# Reshaping a nanobody interface against a bacterial NTP pyrophosphohydrolase

The starting design is a 122-residue nanobody that sits against a bacterial NTP pyrophosphohydrolase mainly through its CDR3 loop.

Target sequence: MSRREQVVLTNMCMITDGQQVLIQDRKSEKWPGVTFPGGHVEHGESIVSSVVREVKEETGLTVSNLELCGIQNWTDPIDHYRYLVFCYKTSHFSGSIQSSDEGEVFWIEREDLKNVQLADGFETMLEIFEQPQLTENFYWFEDGEWKVENK

Starting design: AVQLQASGGGFVQPGGSLRLSCAASGFTVSLANMNWFRQAPGKEREFVSEIKSGDGKTYYADSVKGRFTISRDNSKNTVYLQMNSLRAEDTATYYCAKDTGPFPGDLDYLYWGQGTQVTVSS

This is the structural model for those sequences.
Amino acid sequence: MSRREQVVLTNMCMITDGQQVLIQDRKSEKWPGVTFPGGHVEHGESIVSSVVREVKEETGLTVSNLELCGIQNWTDPIDHYRYLVFCYKTSHFSGSIQSSDEGEVFWIEREDLKNVQLADGFETMLEIFEQPQLTENFYWFEDGEWKVENK
Amino acid sequence: AVQLQASGGGFVQPGGSLRLSCAASGFTVSLANMNWFRQAPGKEREFVSEIKSGDGKTYYADSVKGRFTISRDNSKNTVYLQMNSLRAEDTATYYCAKDTGPFPGDLDYLYWGQGTQVTVSS
Repeated sequence: MSRREQVVLTNMCMITDGQQVLIQDRKSEKWPGVTFPGGHVEHGESIVSSVVREVKEETGLTVSNLELCGIQNWTDPIDHYRYLVFCYKTSHFSGSIQSSDEGEVFWIEREDLKNVQLADGFETMLEIFEQPQLTENFYWFEDGEWKVENK
Repeated sequence: AVQLQASGGGFVQPGGSLRLSCAASGFTVSLANMNWFRQAPGKEREFVSEIKSGDGKTYYADSVKGRFTISRDNSKNTVYLQMNSLRAEDTATYYCAKDTGPFPGDLDYLYWGQGTQVTVSS
């Protein structure tokens, strides 16, 4: 019991094709802006399988050869649950793009990520996908404020 | 235990005003991102407004900007939604919700209070 905690498990996947990367332009008024496709890991589901499933649902693509880039990690200071985002990347996919209700999905040049409005919190998370030595995007709550560090 | 009690709904004519209250217990409201959502019959719940923990920045859906103001009173552990210039399309059940993550997140992990009905009609 003392080693058990409530968790919310999610994923996110950077899909590349040469110099292009697949982005999702979120339509949520609460969390608008550009992210990579992703979603929840369902109860009892393999984390890798959840990435393949969410990418298919969100984008129409079937991905393989997933590489774990790192993990976003924070703990709710009130409800005490742990929130984890398993961040993967791949250049291996098949199928044709189909956008979903969560937002329009399309390819952009990787260098153009600096020219789009990123969803709140995604800028520091993006470093995990791009810098191999960084494997954790860690948030902690201190003095009434959230702090962040990439490790 | 966390509890959220929303109140202050009612019937109002177009152009009128209402103030909703969300009294919280089991946590300190200034340490959470506090939200108002609304749901009209046959529609999905939609975001209305948020006040962030820490700096207390506020955010509004486009449909309510300039008309609604979210605020909090830490001494009463309560969040408010001042609704001015009300319109028929503002008719909905209004819900208070707690979100404690470092940024906006998935609606599935928000803690929801009971709703309060707002009806705007002539």

Numbering is sequential along each chain and follows no antibody scheme. All structures and outcomes here are computed predictions, and none has been confirmed by experiment.

The target's K30 lies against binder framework residues F37 and F47, forming salt bridges with the binder's E50 and D99 and a hydrogen bond with its N35. In CDR3, K98 and T100 meet the target loop around I78 and D79. Further along, P102, F103, P104 and Y109 cover an aromatic surface that includes target W31, W74, Y83, Y139 and W146.

## CDR3 and the contacts around target K30

The first candidate, P104S, is predicted to bind more strongly than the starting design. Proline rests against target K30 and W31, whereas serine makes backbone hydrogen bonds with W31 and D120. Binder K52 also gains a salt bridge to target D120, although binder N35 loses its hydrogen bond to K30. Removing the proline ring frees a backbone amide and may let the loop settle better. This candidate becomes the working design.

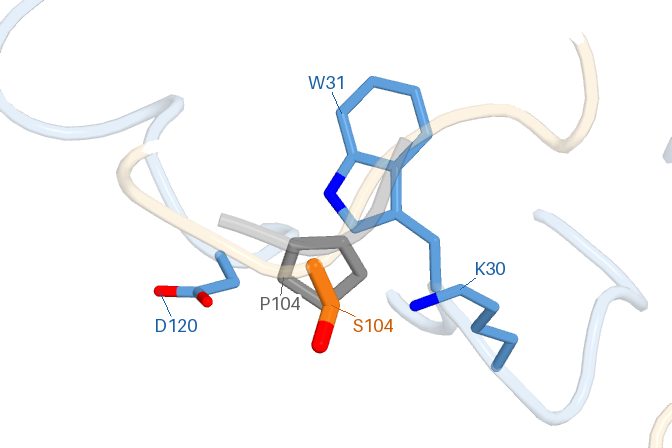
P104S beside target K30, W31 and D120, with the old side chain in gray, the new one in orange and target residues in blue. Only one of the repeated predictions is pictured each time, with dashes for its possible hydrogen bonds; the text follows the consensus of the predictions, so the two can differ.

With T100F in place, predicted binding is weaker than for the working design. Threonine hydrogen-bonds to target D76 and, through the backbone, to W146. Phenylalanine spreads over D76, P77, I78, F141 and W146 but makes neither bond, which suggests that extra nonpolar contact cannot repay the lost polar ones. T100 stays.

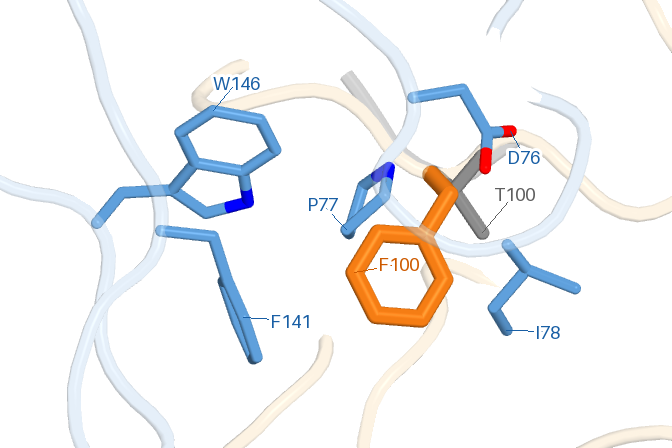
T100F with target D76, P77, I78, F141 and W146.

Combining N35Y, F103L and S104W gives a large loss in predicted affinity. In the working design, N35 grazes target K30, F103 lies against Q72, D120, G121 and Y139, and S104 bonds to W31 and D120. The candidate cannot be placed reliably on the target, so its contacts are unknown. The bulky new rings may crowd the interface, but no single change can be blamed.

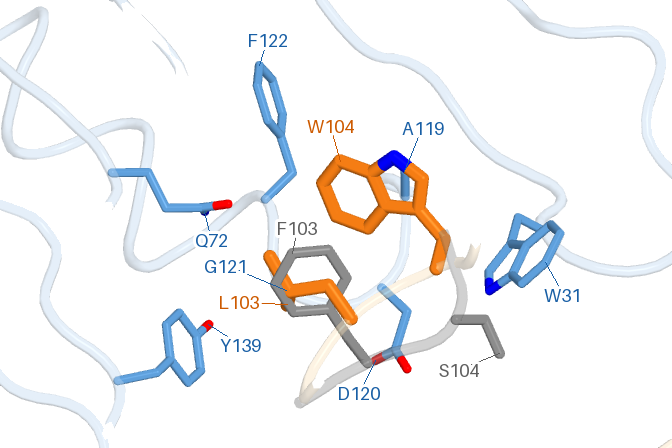
F103L and S104W with target residues including W31, Q72, D120 and Y139.

Together, N35T, D108E and L110D are expected to make the binder inferior to the working design. Beforehand, D108 touches and hydrogen-bonds to target H40, while L110 and, faintly, N35 contact K30. No dependable pose emerges afterwards. An aspartate near a lysine may look attractive, but this combination gives no support for trading away the leucine contact.

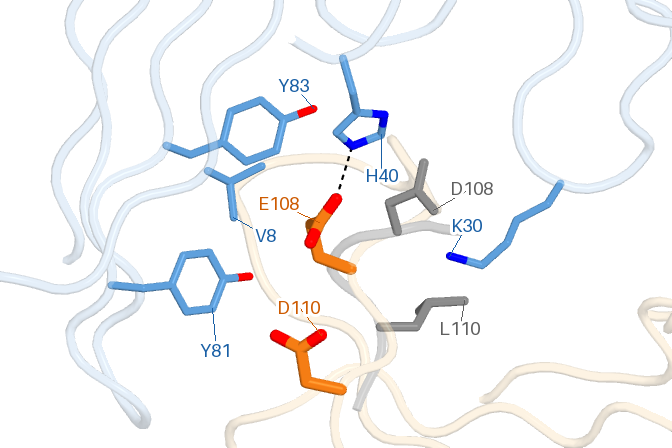
D108E and L110D with target V8, K30, H40, Y81 and Y83.

Set against the working design, F103G is predicted to be equivalent. The ring's contacts with target Q72, D120, G121 and Y139 give way to a light brush against W31 and D120. Elsewhere, binder N35 regains its bond to K30 and binder S104 loses its bond to D120. The phenylalanine apparently contributes less than its footprint suggests, but the change is not kept.

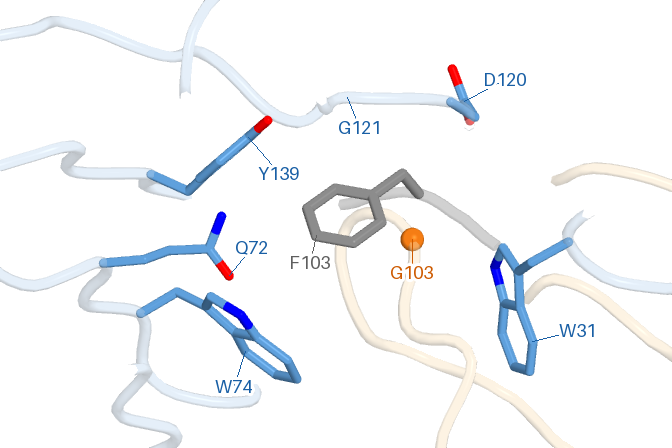
F103G with target W31, Q72, W74, D120, G121 and Y139.

With N35M alone, modelled binding is far weaker than for the working design. Asparagine only skims target K30, and the methionine candidate has no trustworthy pose, so the contacts do not explain the size of the drop. A longer, nonpolar side chain may disturb the binder surface that receives the lysine.

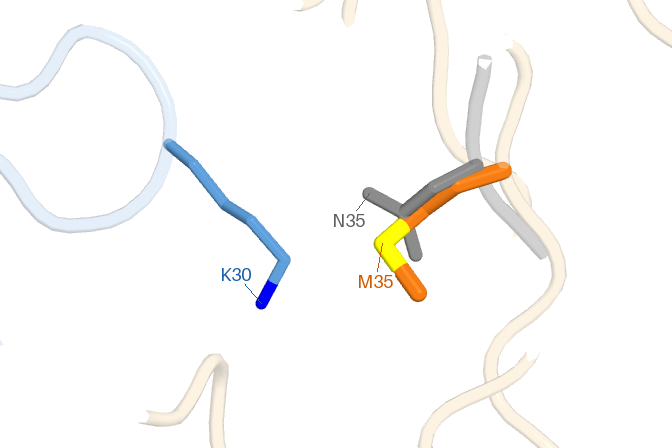
N35M with target K30.

## CDR3 on the aromatic surface

The candidate carrying D99S, P102W and D106Y shows a large predicted loss of affinity. It removes the acid that pairs with target K30, replaces the proline lying against W74, Y139 and W146, and enlarges a residue in marginal contact with W31, H40 and Y83. Its placement is uncertain. Lost charge pairing and crowding are both plausible causes, and they cannot be separated here.

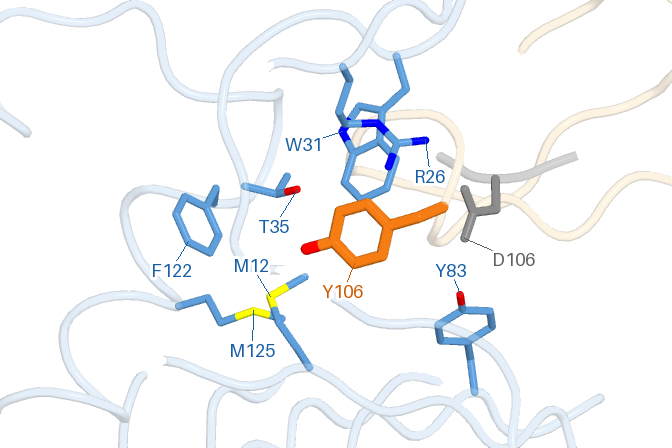
D106Y, with the candidate laid onto the earlier design's pose, among target residues including R26, W31, Y83 and F122.

G105L is predicted to leave the binder on par with the working design. Glycine hardly reaches target K30 and W31, while leucine contacts W74 and Y83 and adds a backbone hydrogen bond to W31. However, binder K98 loses its packing against target I78, as does binder D108 against H40. The gains and losses may cancel, and the change is not carried forward.

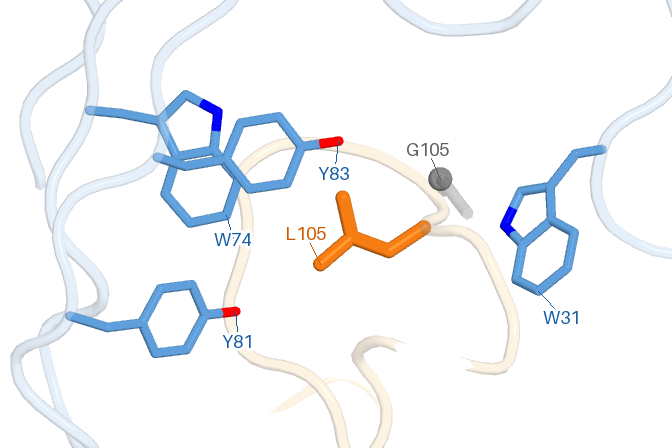
G105L with target W31, W74, Y81 and Y83.

Compared with the working design, a candidate with P102S, D106M and Y109T is computed to bind far more weakly. Before the changes, P102 sits against target W74, Y139 and W146, Y109 against W74, Y81 and Y83, and D106 makes only glancing contact. No reliable complex is predicted afterwards. Losing proline could loosen the loop, but the result speaks only for the combination.

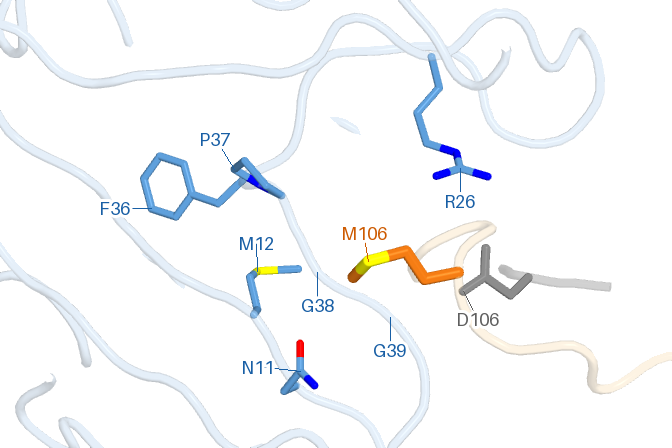
D106M with target N11, M12, R26 and F36 to G39.

With G101S, F103V and G105Y in place, predicted binding is stronger than for the working design. Position 101 trades a backbone hydrogen bond to target W146 for contact with W74, valine keeps only the Y139 contact, and the new tyrosine also reaches W74. Binder N35 recovers its bond to K30, while the binder's K52 salt bridge and S104 backbone bonds disappear. Better coverage of W74 may outweigh those losses, though no change earns the credit alone. All three enter the working design.

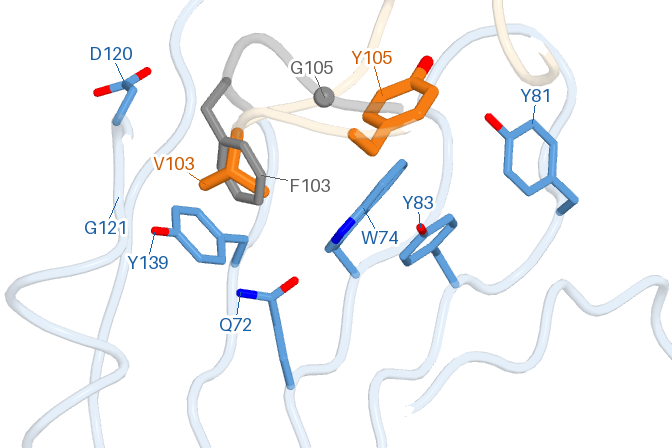
F103V and G105Y with target residues including Q72, W74, Y83 and Y139.

P102D brings a loss in predicted affinity. Proline fits against target W74, Y139 and W146, whereas aspartate leaves these rings and only grazes W31 and D120. Neighbouring binder residues pick up contacts, including V103 with target W74, without making up the difference. A compact nonpolar ring probably suits this aromatic patch better than a charge that prefers water.

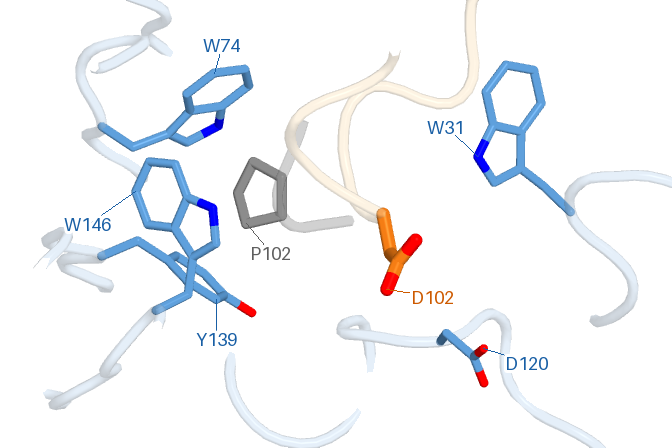
P102D with target W31, W74, D120, Y139 and W146.

In terms of predicted binding, Y105F puts the binder level with the working design. Tyrosine contacts target W74. Phenylalanine keeps that contact, adds W31 and Y83, and makes a backbone hydrogen bond to R26. The hydroxyl seems dispensable in this setting, but removing it brings no advantage, so Y105 remains.

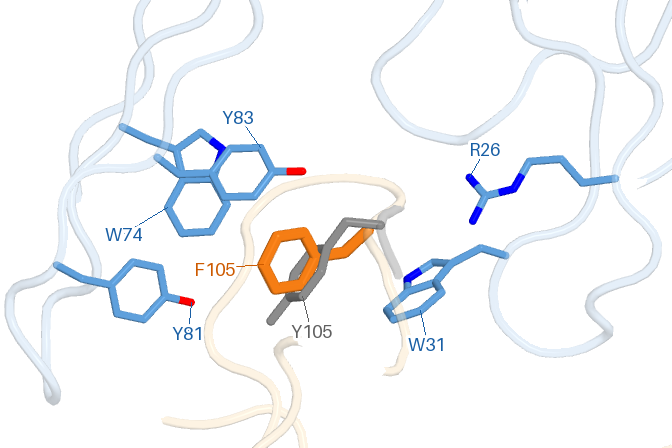
Y105F with target R26, W31, W74, Y81 and Y83.

## Target W74 to Y83 and the K30 loop

Relative to the working design, S101I is predicted to bind far more weakly. Both serine and isoleucine touch target W74, and binder V103 even gains contact with G121, so the contacts do not account for the result. One possibility is that a bulky, branched side chain strains the loop at a position that accommodates glycine or serine.

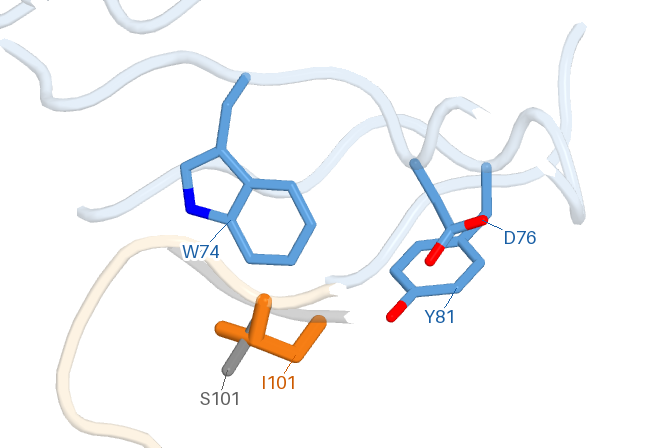
S101I with target W74, D76 and Y81.

With N35W, computed binding is weaker than for the working design. Tryptophan still lies against target K30 but lacks asparagine's hydrogen bond to it. The lysine also loses its salt bridge with binder D99 and its contact with binder L110. The large ring appears to disrupt the group of residues that holds K30, so N35 stays.

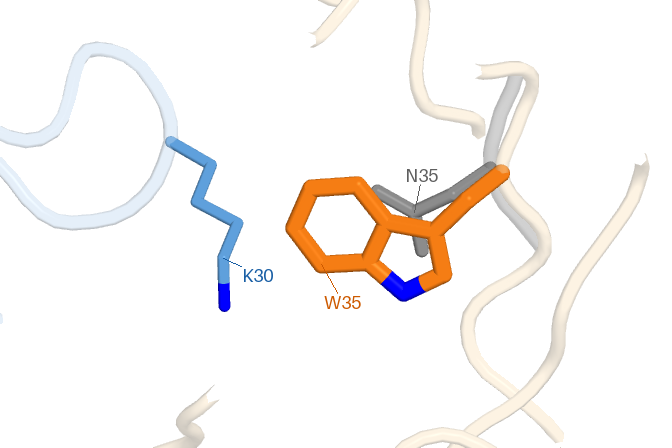
N35W with target K30.

T100K produces a large drop in predicted affinity. Lysine forms a salt bridge with target D79 and lies along D76, but gives up threonine's hydrogen bond to D76 and its contact with I78. Binder K52 also regains its salt bridge to target D120. As with phenylalanine, the likely lesson is that the fit of a short hydroxyl-bearing side chain matters more here than added contacts, even between opposite charges.

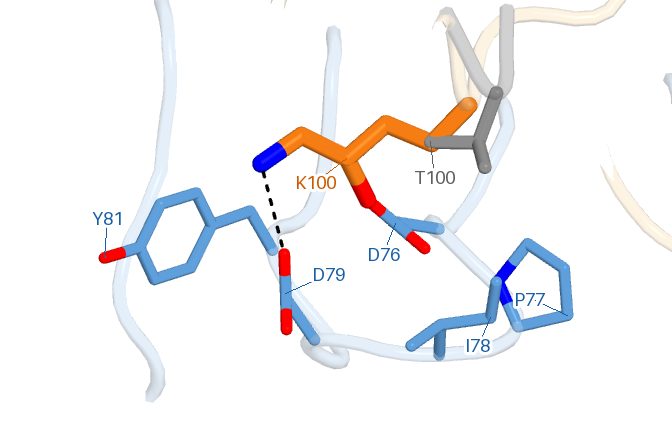
T100K with target D76, P77, I78, D79 and Y81.

Y109T on its own is expected to make the binder superior to the working design. Tyrosine contacts target V8 and Y83, while threonine contacts W74 and Y83 and makes a backbone hydrogen bond to Y81. Elsewhere in the binder, K98 gains a salt bridge to target D76, S104 recovers its backbone bond to W31 and Y105 reaches R26, although L31 leaves target F141. The smaller residue may let CDR3 seat more closely, and it is kept. Its earlier appearance in a much poorer candidate involved other changes and a different working design.

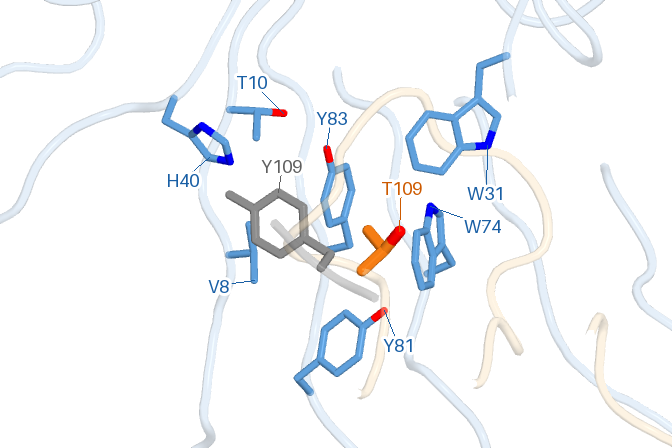
Y109T with target residues including V8, W74, Y81 and Y83.

## The interface as a whole

The best design of the series carries G101S, F103V, P104S, G105Y and Y109T. It is predicted to bind far better than the starting design, and its interface is modelled with confidence.

Final design: AVQLQASGGGFVQPGGSLRLSCAASGFTVSLANMNWFRQAPGKEREFVSEIKSGDGKTYYADSVKGRFTISRDNSKNTVYLQMNSLRAEDTATYYCAKDTSPVSYDLDTLYWGQGTQVTVSS

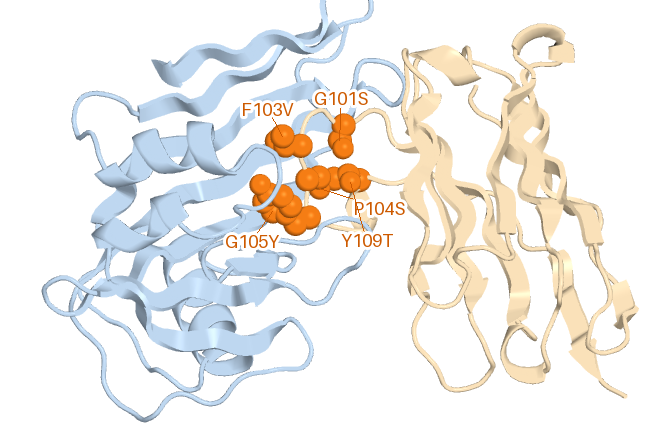
The final complex, with the target in pale blue, the binder in pale orange and side chains that differ from the start as orange spheres.

The predictions favor a binder that surrounds target K30 with acids at 50 and 99, nonpolar side chains at 37, 47 and 110, and a small polar asparagine at 35. Along target D76 to D79, they favor lysine at binder position 98 for charge pairing and threonine at 100 for its hydrogen bond and close fit.

Over the aromatic surface, the favored CDR3 has a small residue at 101, proline at 102, serine at 104 and threonine at 109. Position 103 does not appear to need a large ring. At 105, tyrosine and phenylalanine fare alike where compared, and in the final model tyrosine lies against target R26, W31, T35 and A119. Binder D106 and D108 hydrogen-bond to target H40, though neither is varied alone.

The predictions argue against bulky replacements at binder positions 35, 100 and 101, and against a negative charge at 102. An added ring or salt bridge is a poor trade when it displaces the hydrogen bonds to target K30 or D76.